# Improving a VH/VL Binder Against a Halobacterial Transcriptional Regulator, One Change at a Time

The target is a transcriptional regulator from Halobacteriales, and the sequence shown may be only one domain of it.

Target sequence: MIDGVEEEVDMLDRHLEVLQMVVNNEPIGIVKMSNELGYDHHEIRYSLRILEEENLIEPTQQGAITTDETEAFIENWDEQIDDVRTRLTAMKIGE

First template, VH and VL, each chain numbered sequentially from its own first residue: VH: EVQLQQSGAELVRAGSSVKMSCKASGYTFTKHSMNWVKQRPGQGLEWIGYIFPSNDKIKYNEKFKGKTTLTVDKSSSTAYMQLRSLTSEDSAVYFCARTSDNDKSSALAYWGQGTTLTVSS VL: DISMTQGTSSLSARLGDRVTISCRASQDIFKYLNWYQQKPDGTVSLLIYYANKLQSGVPSRFSGSGSGTDYSLTISTLEQEDIATYFCQQNDDSPYTFGGGTKLEIK

In silico complex, binder last:
């Protein structure tokens, strides 16, 4: 039960690492991200697909780049995470 | 110029542990993953895992996860592999290998000379 | 795990022959397929990366091809120094599995 949640958090963390790499180095490709972050090509490719579906990155011939929506997403991220943290804290059932 | 110098041959008893080393030179150690590969006598190559020195990210082949521990010493540019609870199945040559240039490939472009491990009863 | 199958475990050919070694992946590996050479003394070196890109310092008689699940290594004109065992390896998804190897011998 909790292991599944931990796996989703790990995957989210990877998506954010990939997004930050694109922000800081755009345009950037899968091989360089894989080598610098220590994730498989498959994992980077999956994260880029998720980020593209969220309209946070887009592909070019030179690699992935950010979109007009990326800056706003990043600026609001901490509040979104704080909301999730609060919901998780409310789930404690001991004492 | 990139060189990977592995520690010498080991003869150890079954049930014990061994720690072998791979000293790297000719590049920025923290910029590349260090991979480990097993080859039993007369057999093919088997990927064990890698460690990324900058953040200590490790991936193991699940087959080796309970058998092996990968570590690094950044100050000496040395990667280590520890094998525990040794059996005859662990007798092999073990290679360390570094990935290629980060923007070109993740293929294993630089290989150490191998460390021969012999496990005796 | 992605399994890698090489079509033969050993192959005999004559000097000057064109030699092709096959490798099949159990799923699409998006051309993240590498070829390694292991000489009889045990030395391992990279020949081809990303299916068809020649590693620096490797003779141009070596070439790679393929996509999806089917890949091959070709030696256009076999030379004595090419006596070795050849391994394919995928590095798309860990564990980064190797094929079983193809031992190349001169007739």
């Amino acid at each position: 039960m909790i292991d599944g949640v931990e796996e989703e958090v790990d995957m989210l963390d990877r998506h954010l690492e990939v997004l930050q790499m694109v922000v800081n180095n755009e345009p950037i490709g899968i091989v360089k991200m894989s080598n610098e972050l220590g994730y498989d090509h498959h994992e980077i490719r999956y994260s880029l697909r998720i980020l593209e579906e969220e309209n946070l990155i887009e592909p070019t011939q030179q690699g992935a780049i950010t979109t007009d929506e990326t800056e706003a997403f990043i600026e609001n991220w901490d509040e979104q995470i704080d909301d999730v943290r609060t919901r998780l804290t409310a789930m404690k059932i001991g004492e | 110029e990139v060189q990977l110098q592995q520690s010498g041959a080991e003869l150890v008893r079954a049930g014990s542990s061994v720690k072998m080393s791979c000293k790297a030179s000719g590049y920025t150690f923290t910029k590349h993953s260090m991979n480990w590969v097993k080859q039993r006598p007369g057999q093919g190559l088997e990927w064990i895992g890698y460690i990324f020195p900058s953040n200590d990210k490790i991936k193991y082949n699940e087959k080796f996860k309970g058998k092996t521990t990968l570590t690094v010493d950044k100050s000496s540019s040395t990667a280590y592999m520890q094998l525990r609870s040794l059996t005859s199945e662990d007798s092999a040559v073990y290679f360390c290998a570094r990935t290629s240039d980060n923007d070109k490939s993740s293929a294993l472009a630089y290989w150490g000379q191998g460390t021969t491990l012999t496990v005796s009863s | 795990d992605i399994s890698m199958t090489q079509g033969t475990s050993s192959l005999s050919a004559r000097l000057g022959d064109r030699v092709t070694i096959s490798c099949r992946a159990s799923q699409d590996i998006f051309k993240y397929l590498n070829w390694y050479q292991q000489k009889p003394d045990g030395t391992v070196s990279l020949l081809i990366y990303y299916a068809n890109k020649l590693q620096s310092g490797v003779p141009s008689r070596f070439s790679g091809s393929g996509s999806g699940t089917d890949y091959s290594l070709t030696i256009s004109t076999l030379e004595q120094e090419d006596i070795a065992t050849y391994f394919c390896q995928q590095n798309d998804d860990s564990p980064y599995t190797f094929g079983g190897g193809t031992k190349l011998e001169i007739k």

Every structure and binding effect described here is computed from models; none has been measured.

## 1. VH D101G and VH S106Q

This candidate carries two changes in CDR-H3, D101G and S106Q. Introducing them together into the binder is predicted to lower its affinity for the target, so the template stays as it is. In the template, the S106 side chain hydrogen-bonds to target N35 and H41, while D101 only grazes N35. In the candidate, Q106 hydrogen-bonds to target S34 and N35 and rests against H41, but G101 touches nothing steadily. Nearby, VH N102 loses its packing on N35, and the backbone of VH S105 loses its hydrogen bond to N35. The longer glutamine may disturb its neighbors, though the pair cannot be separated here.

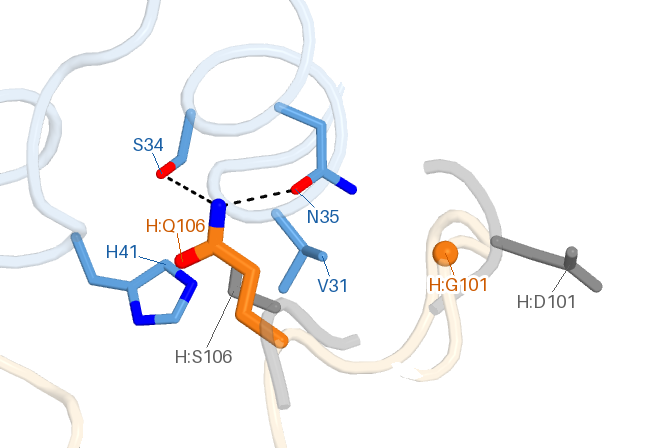
VH D101G and S106Q, with the old side chains in gray, the new ones in orange and target residues V31, S34, N35 and H41 in blue. Throughout, dashed lines are the polar contacts of just the one model drawn; the text follows the consensus of the predictions, so the two can differ.

## 2. VL F30Q and VL Y32L

Both changes fall in CDR-L1. The F30Q and Y32L variant, set against the template, is predicted to be a much weaker binder of the target, and it is not carried forward. In the template, F30 packs against target R45 and Y32 against target H41. With the changes in place, the model gives no trustworthy placement of the binder, so there are no new contacts to compare. A plausible reason is the loss of two aromatic rings that covered R45 and H41, but the result does not show which one matters more.

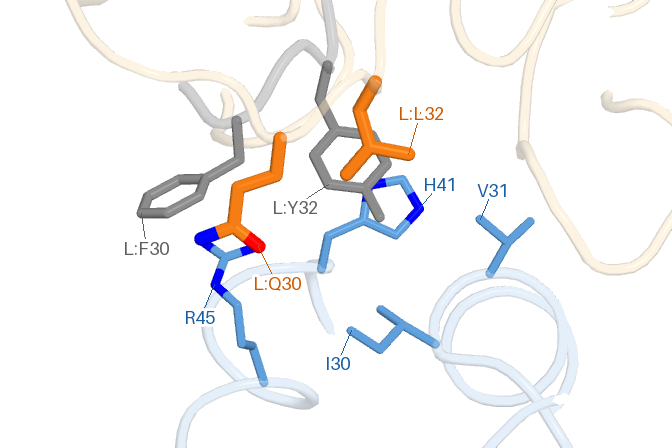
VL F30Q and Y32L, shown with target residues I30, V31, H41 and R45.

## 3. VH T99I

This single change is in CDR-H3. Predicted affinity for the T99I variant goes up, and it becomes the new template. T99 makes no steady contact with the target, whereas I99 packs against target N35. Elsewhere, the side chain of VL D93 gains a hydrogen bond to target H42. The likely benefit is size: isoleucine's larger hydrophobic side chain reaches a surface that threonine leaves uncovered.

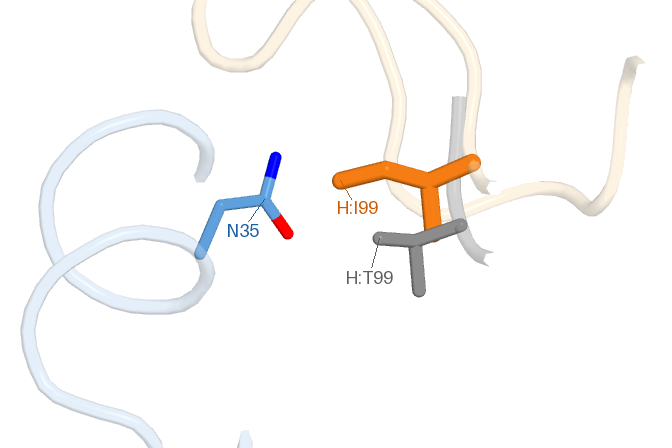
VH T99I, shown with target residue N35.

## 4. VH S106I and VL N91G

One change sits in CDR-H3 and the other in CDR-L3. Introducing S106I and N91G into the binder is predicted to lower its affinity for the target sharply, and the T99I template remains. Before the changes, the S106 side chain hydrogen-bonds to target N35 and H41, and the backbone of N91 hydrogen-bonds to H41. Afterwards the binder cannot be placed with confidence. Isoleucine has no polar group with which to replace the serine's hydrogen bonds, which probably contributes. The share due to N91G is unknown.

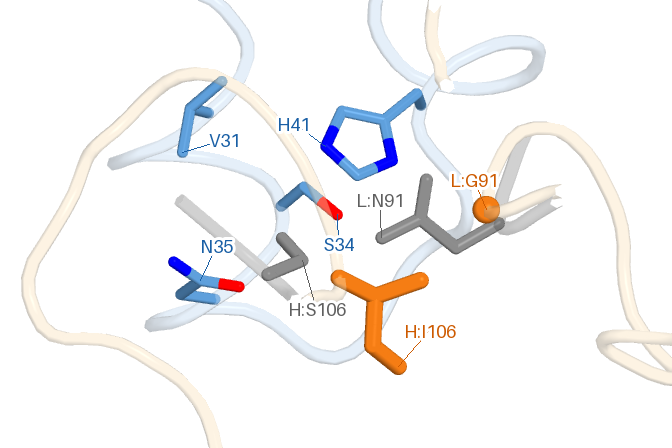
VH S106I and VL N91G, with the variant laid onto the template's pose, near target residues V31, S34, N35 and H41.

## 5. VH I99V

This candidate returns to the CDR-H3 position changed in candidate 3. The I99V variant, set against the template, is predicted to be a weaker binder of the target, so I99 stays. Isoleucine packs against target N35; valine makes only marginal contact with it. VL D92 also loses its packing on target H42. Valine is hydrophobic too, but smaller, which suggests that reach matters here as well as greasiness.

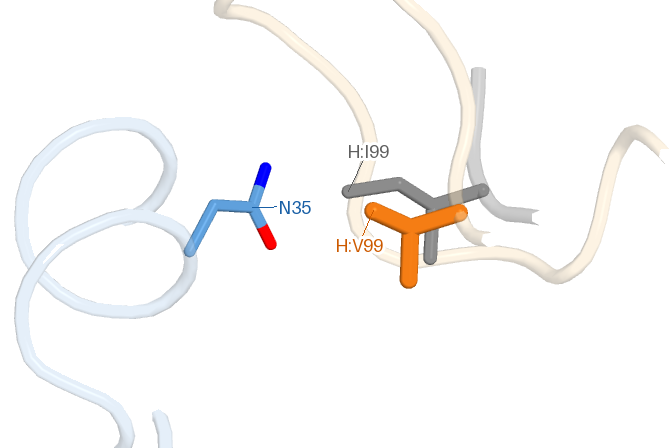
VH I99V, shown with target residue N35.

## 6. VL D92F

The change is in CDR-L3. Predicted affinity for the D92F variant goes down by a large margin, and the template is kept. D92 is a busy residue: its backbone pairs with the backbones of target H41 and H42, its side chain hydrogen-bonds to the backbone of H42 and packs there, and its negative charge forms a salt bridge with target R45. The phenylalanine variant yields no reliable pose. Phenylalanine carries no charge to answer the arginine, a likely part of the loss.

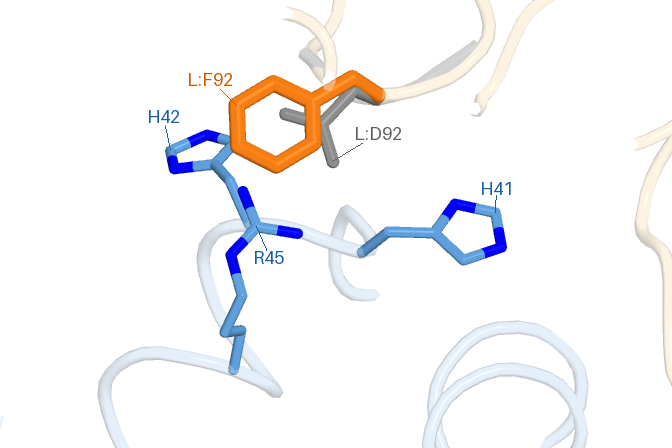
VL D92F, with the variant laid onto the template's pose, near target residues H41, H42 and R45.

## 7. VL Y32W and VL D92G

Here a CDR-L1 change, Y32W, joins a CDR-L3 change, D92G. Introducing both into the binder is predicted to lower its affinity for the target greatly, and neither is kept. The template has Y32 packed on target H41 and D92 engaged with H41, H42 and R45 as described above. Once more, the modelled complex does not settle into a dependable arrangement. Glycine, like phenylalanine, cannot supply the negative charge facing R45, so the D92 change is a reasonable suspect. Whether tryptophan alone would be tolerated remains open.

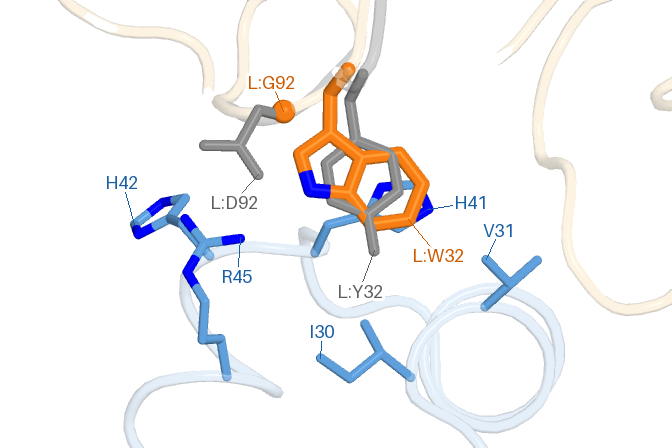
VL Y32W and D92G, with the variant laid onto the template's pose, near target residues I30, V31, H41, H42 and R45.

## 8. VL N91S

This change in CDR-L3 is tested alone. The N91S variant, set against the template, is predicted to be a weaker binder of the target, and N91 is retained. The backbone of N91 hydrogen-bonds to target H41, but S91 has only a faint contact there. The D92 side chain also loses its hydrogen bond to the backbone of target H42. VL Y32 gains packing on target V31, evidently not enough to compensate. Serine's smaller side chain may hold this stretch less well, although the contacts do not prove it.

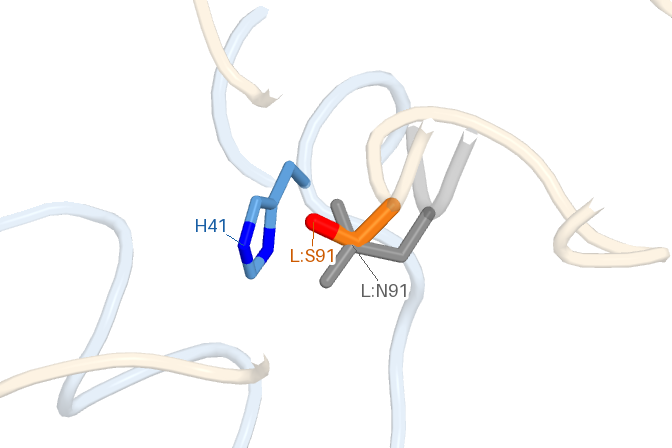
VL N91S, shown with target residue H41.

## 9. VL N91D and VL D93I

Two CDR-L3 positions change together. Predicted affinity for the N91D and D93I variant goes up, and both changes enter the template. D91 keeps the backbone hydrogen bond to target H41 and adds a side-chain hydrogen bond and packing on the same histidine. At position 93, the aspartate hydrogen-bonds to and packs on target H42 but sits near the like-charged target D40. I93 gives up the hydrogen bond and keeps the packing. Relief from that repulsion may help, but the gain cannot be divided between the two changes.

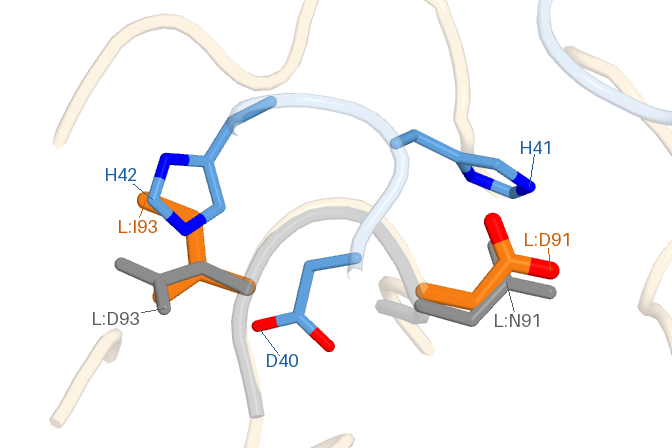
VL N91D and D93I, shown with target residues D40, H41 and H42.

## 10. VL Y96L

This change is also in CDR-L3. Introducing Y96L into the binder is predicted to lower its affinity for the target, so Y96 stays in the template. The tyrosine side chain hydrogen-bonds to target D40 and packs against it. L96 packs on target H42 instead, and the binder sits in a different pose, so a contact-by-contact comparison is only approximate. Leucine has no polar group to offer D40, which fits the decline.

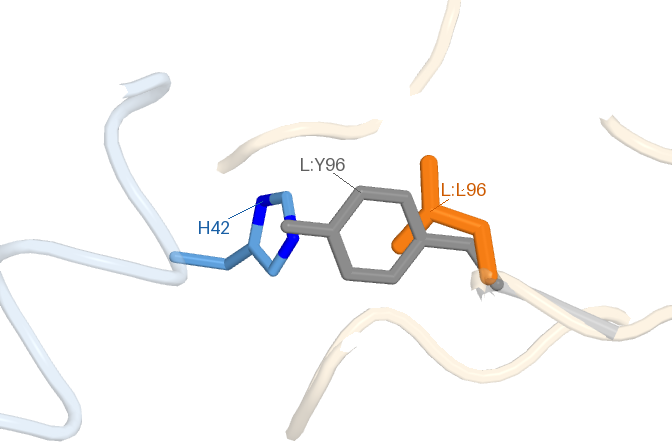
VL Y96L, with the old binder laid onto the new pose, near target residue H42.

## 11. VH F52L and VH N55I

Both changes lie in CDR-H2. The F52L and N55I variant, set against the template, is predicted to be a stronger binder of the target, and it becomes the new template. F52 packs on target N35 and G38; L52 makes only light contact across N35, E36, L37 and G38. N55 has no steady contact, but I55 packs on target L37. The VH K57 side chain gains a hydrogen bond to the backbone of G38 and packs there too. The hydrophobic match between I55 and L37 is a plausible source of the gain, though F52L was not tested separately.

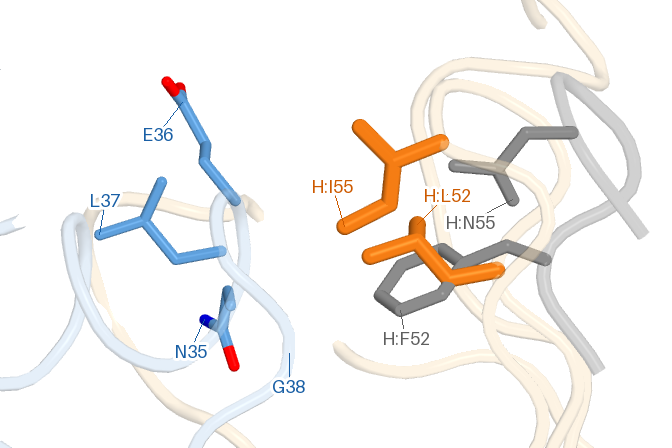
VH F52L and N55I, shown with target residues N35, E36, L37 and G38.

## 12. VL F30I and VL S94N

One change is in CDR-L1, the other in CDR-L3. Predicted affinity for the F30I and S94N variant goes down, and the template is unchanged. I30 still packs on target R45, as F30 does. S94 hydrogen-bonds to target D40 through both its backbone and its side chain; N94 keeps only the backbone bond. VH K59 also loses its salt bridge with D40, and VL D91 its packing on H41. Weaker engagement of D40 probably contributes, but the two changes remain entangled.

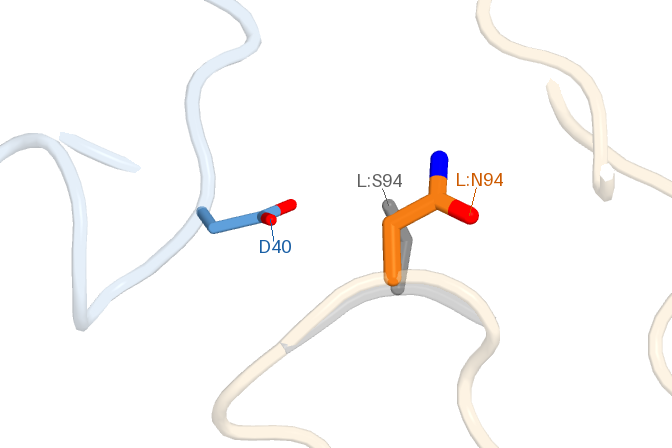
VL S94N, shown with target residue D40.

## 13. VH S105R and VL Y32F

This candidate pairs a CDR-H3 change with a CDR-L1 change. Introducing S105R and Y32F into the binder is predicted to lower its affinity for the target, and neither is adopted. Yet the backbone of R105 keeps the hydrogen bond to target N35 that S105 makes, and F32 packs on target V31 as well as on H41, the only one of the two that Y32 touches. These contacts do not explain the drop, nor do they show which change is responsible.

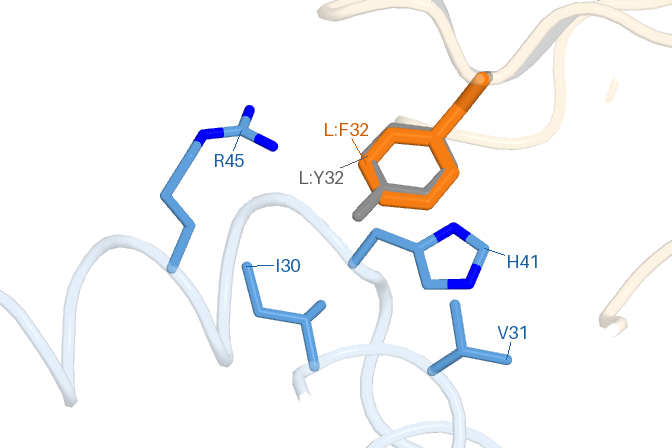
VL Y32F, shown with target residues I30, V31, H41 and R45.

## 14. VH D101Q

This change revisits a CDR-H3 position from the first candidate. The D101Q variant, set against the template, is predicted to be an equivalent binder of the target, and the template stays as it was. Aspartate and glutamine alike make only a marginal contact with target N35. With so little contact at stake, swapping a charged side chain for a neutral polar one appears to matter little.

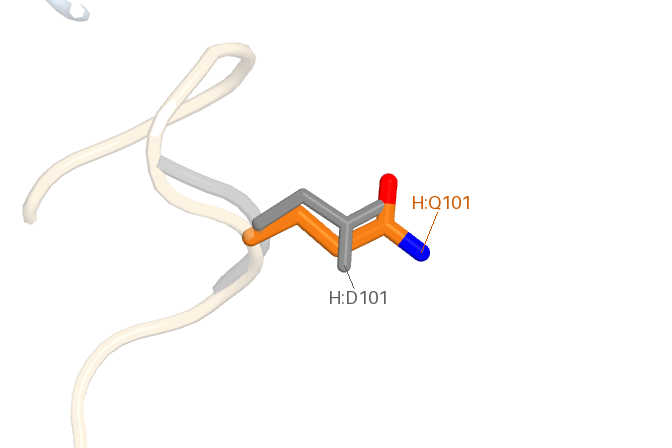
VH D101Q, with no target residue close enough to be drawn.

## 15. VH D103F

The last change is again in CDR-H3. Predicted affinity for the D103F variant goes down, and D103 is kept. Both residues pack on target K32, and F103 even adds a backbone-to-backbone hydrogen bond with it. However, neighboring N102 loses its backbone hydrogen bond to target N35 and its packing there. The bulk of phenylalanine may push the loop away from N35, trading a good contact for a poorer one.

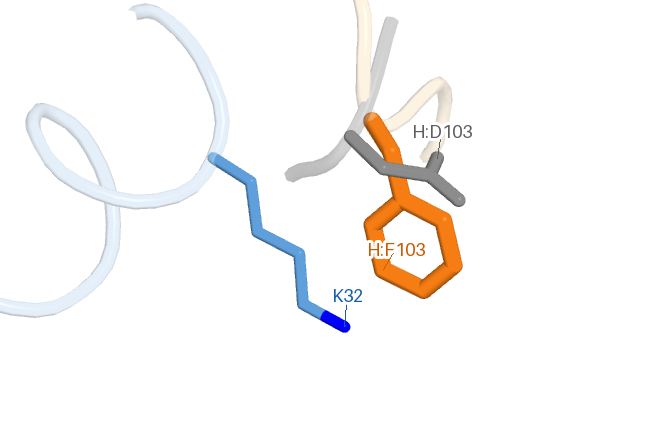
VH D103F, shown with target residue K32.

## The final design

The best design overall is the template from candidate 11. It carries VH F52L, N55I and T99I with VL N91D and D93I, and is predicted to bind far more strongly than the first template.

Final design, VH and VL: VH: EVQLQQSGAELVRAGSSVKMSCKASGYTFTKHSMNWVKQRPGQGLEWIGYILPSIDKIKYNEKFKGKTTLTVDKSSSTAYMQLRSLTSEDSAVYFCARISDNDKSSALAYWGQGTTLTVSS VL: DISMTQGTSSLSARLGDRVTISCRASQDIFKYLNWYQQKPDGTVSLLIYYANKLQSGVPSRFSGSGSGTDYSLTISTLEQEDIATYFCQQDDISPYTFGGGTKLEIK

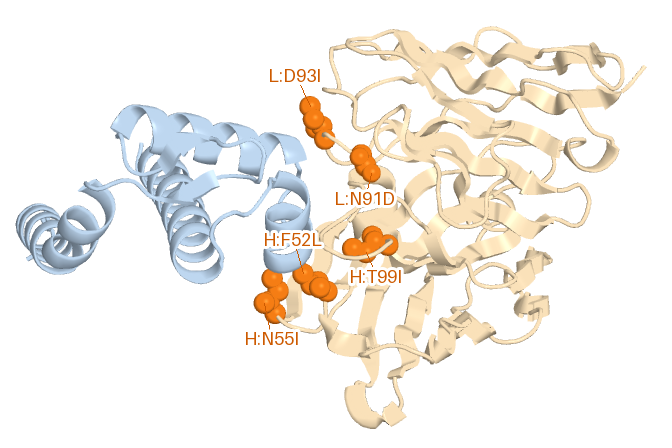
The whole final complex, with the target in pale blue, the binder in pale orange and the side chains that differ from the start as orange spheres.

## What this target wants from a binder

The predictions favor a negative charge at VL 92, facing target R45 and the H41–H42 stretch; both replacements there coincide with large losses, one of them as a lone change. Aspartate at VL 91 looks well suited to H41, although it was tested only alongside D93I. Around target D40, the predictions favor the polar tyrosine at VL 96, and probably serine at VL 94. Lysine at VH 59 offers a matching positive charge. An acidic residue at VL 93 is best avoided, with the same caution about paired changes.

On the heavy chain, VH 99 favors isoleucine over both threonine and valine for packing on N35. Isoleucine at VH 55 suits L37, though its gain came together with F52L. VH 106 seems to need a small polar side chain that can reach N35 and H41, since glutamine and isoleucine both appeared in weaker pairs. VH N102 deserves protection from bulky neighbors such as phenylalanine at 103, while VH 101 tolerates glutamine.

In CDR-L1, the predictions favor keeping the aromatic residues F30 and Y32 over R45 and H41, but every change there was made in a pair, so that advice is the least certain.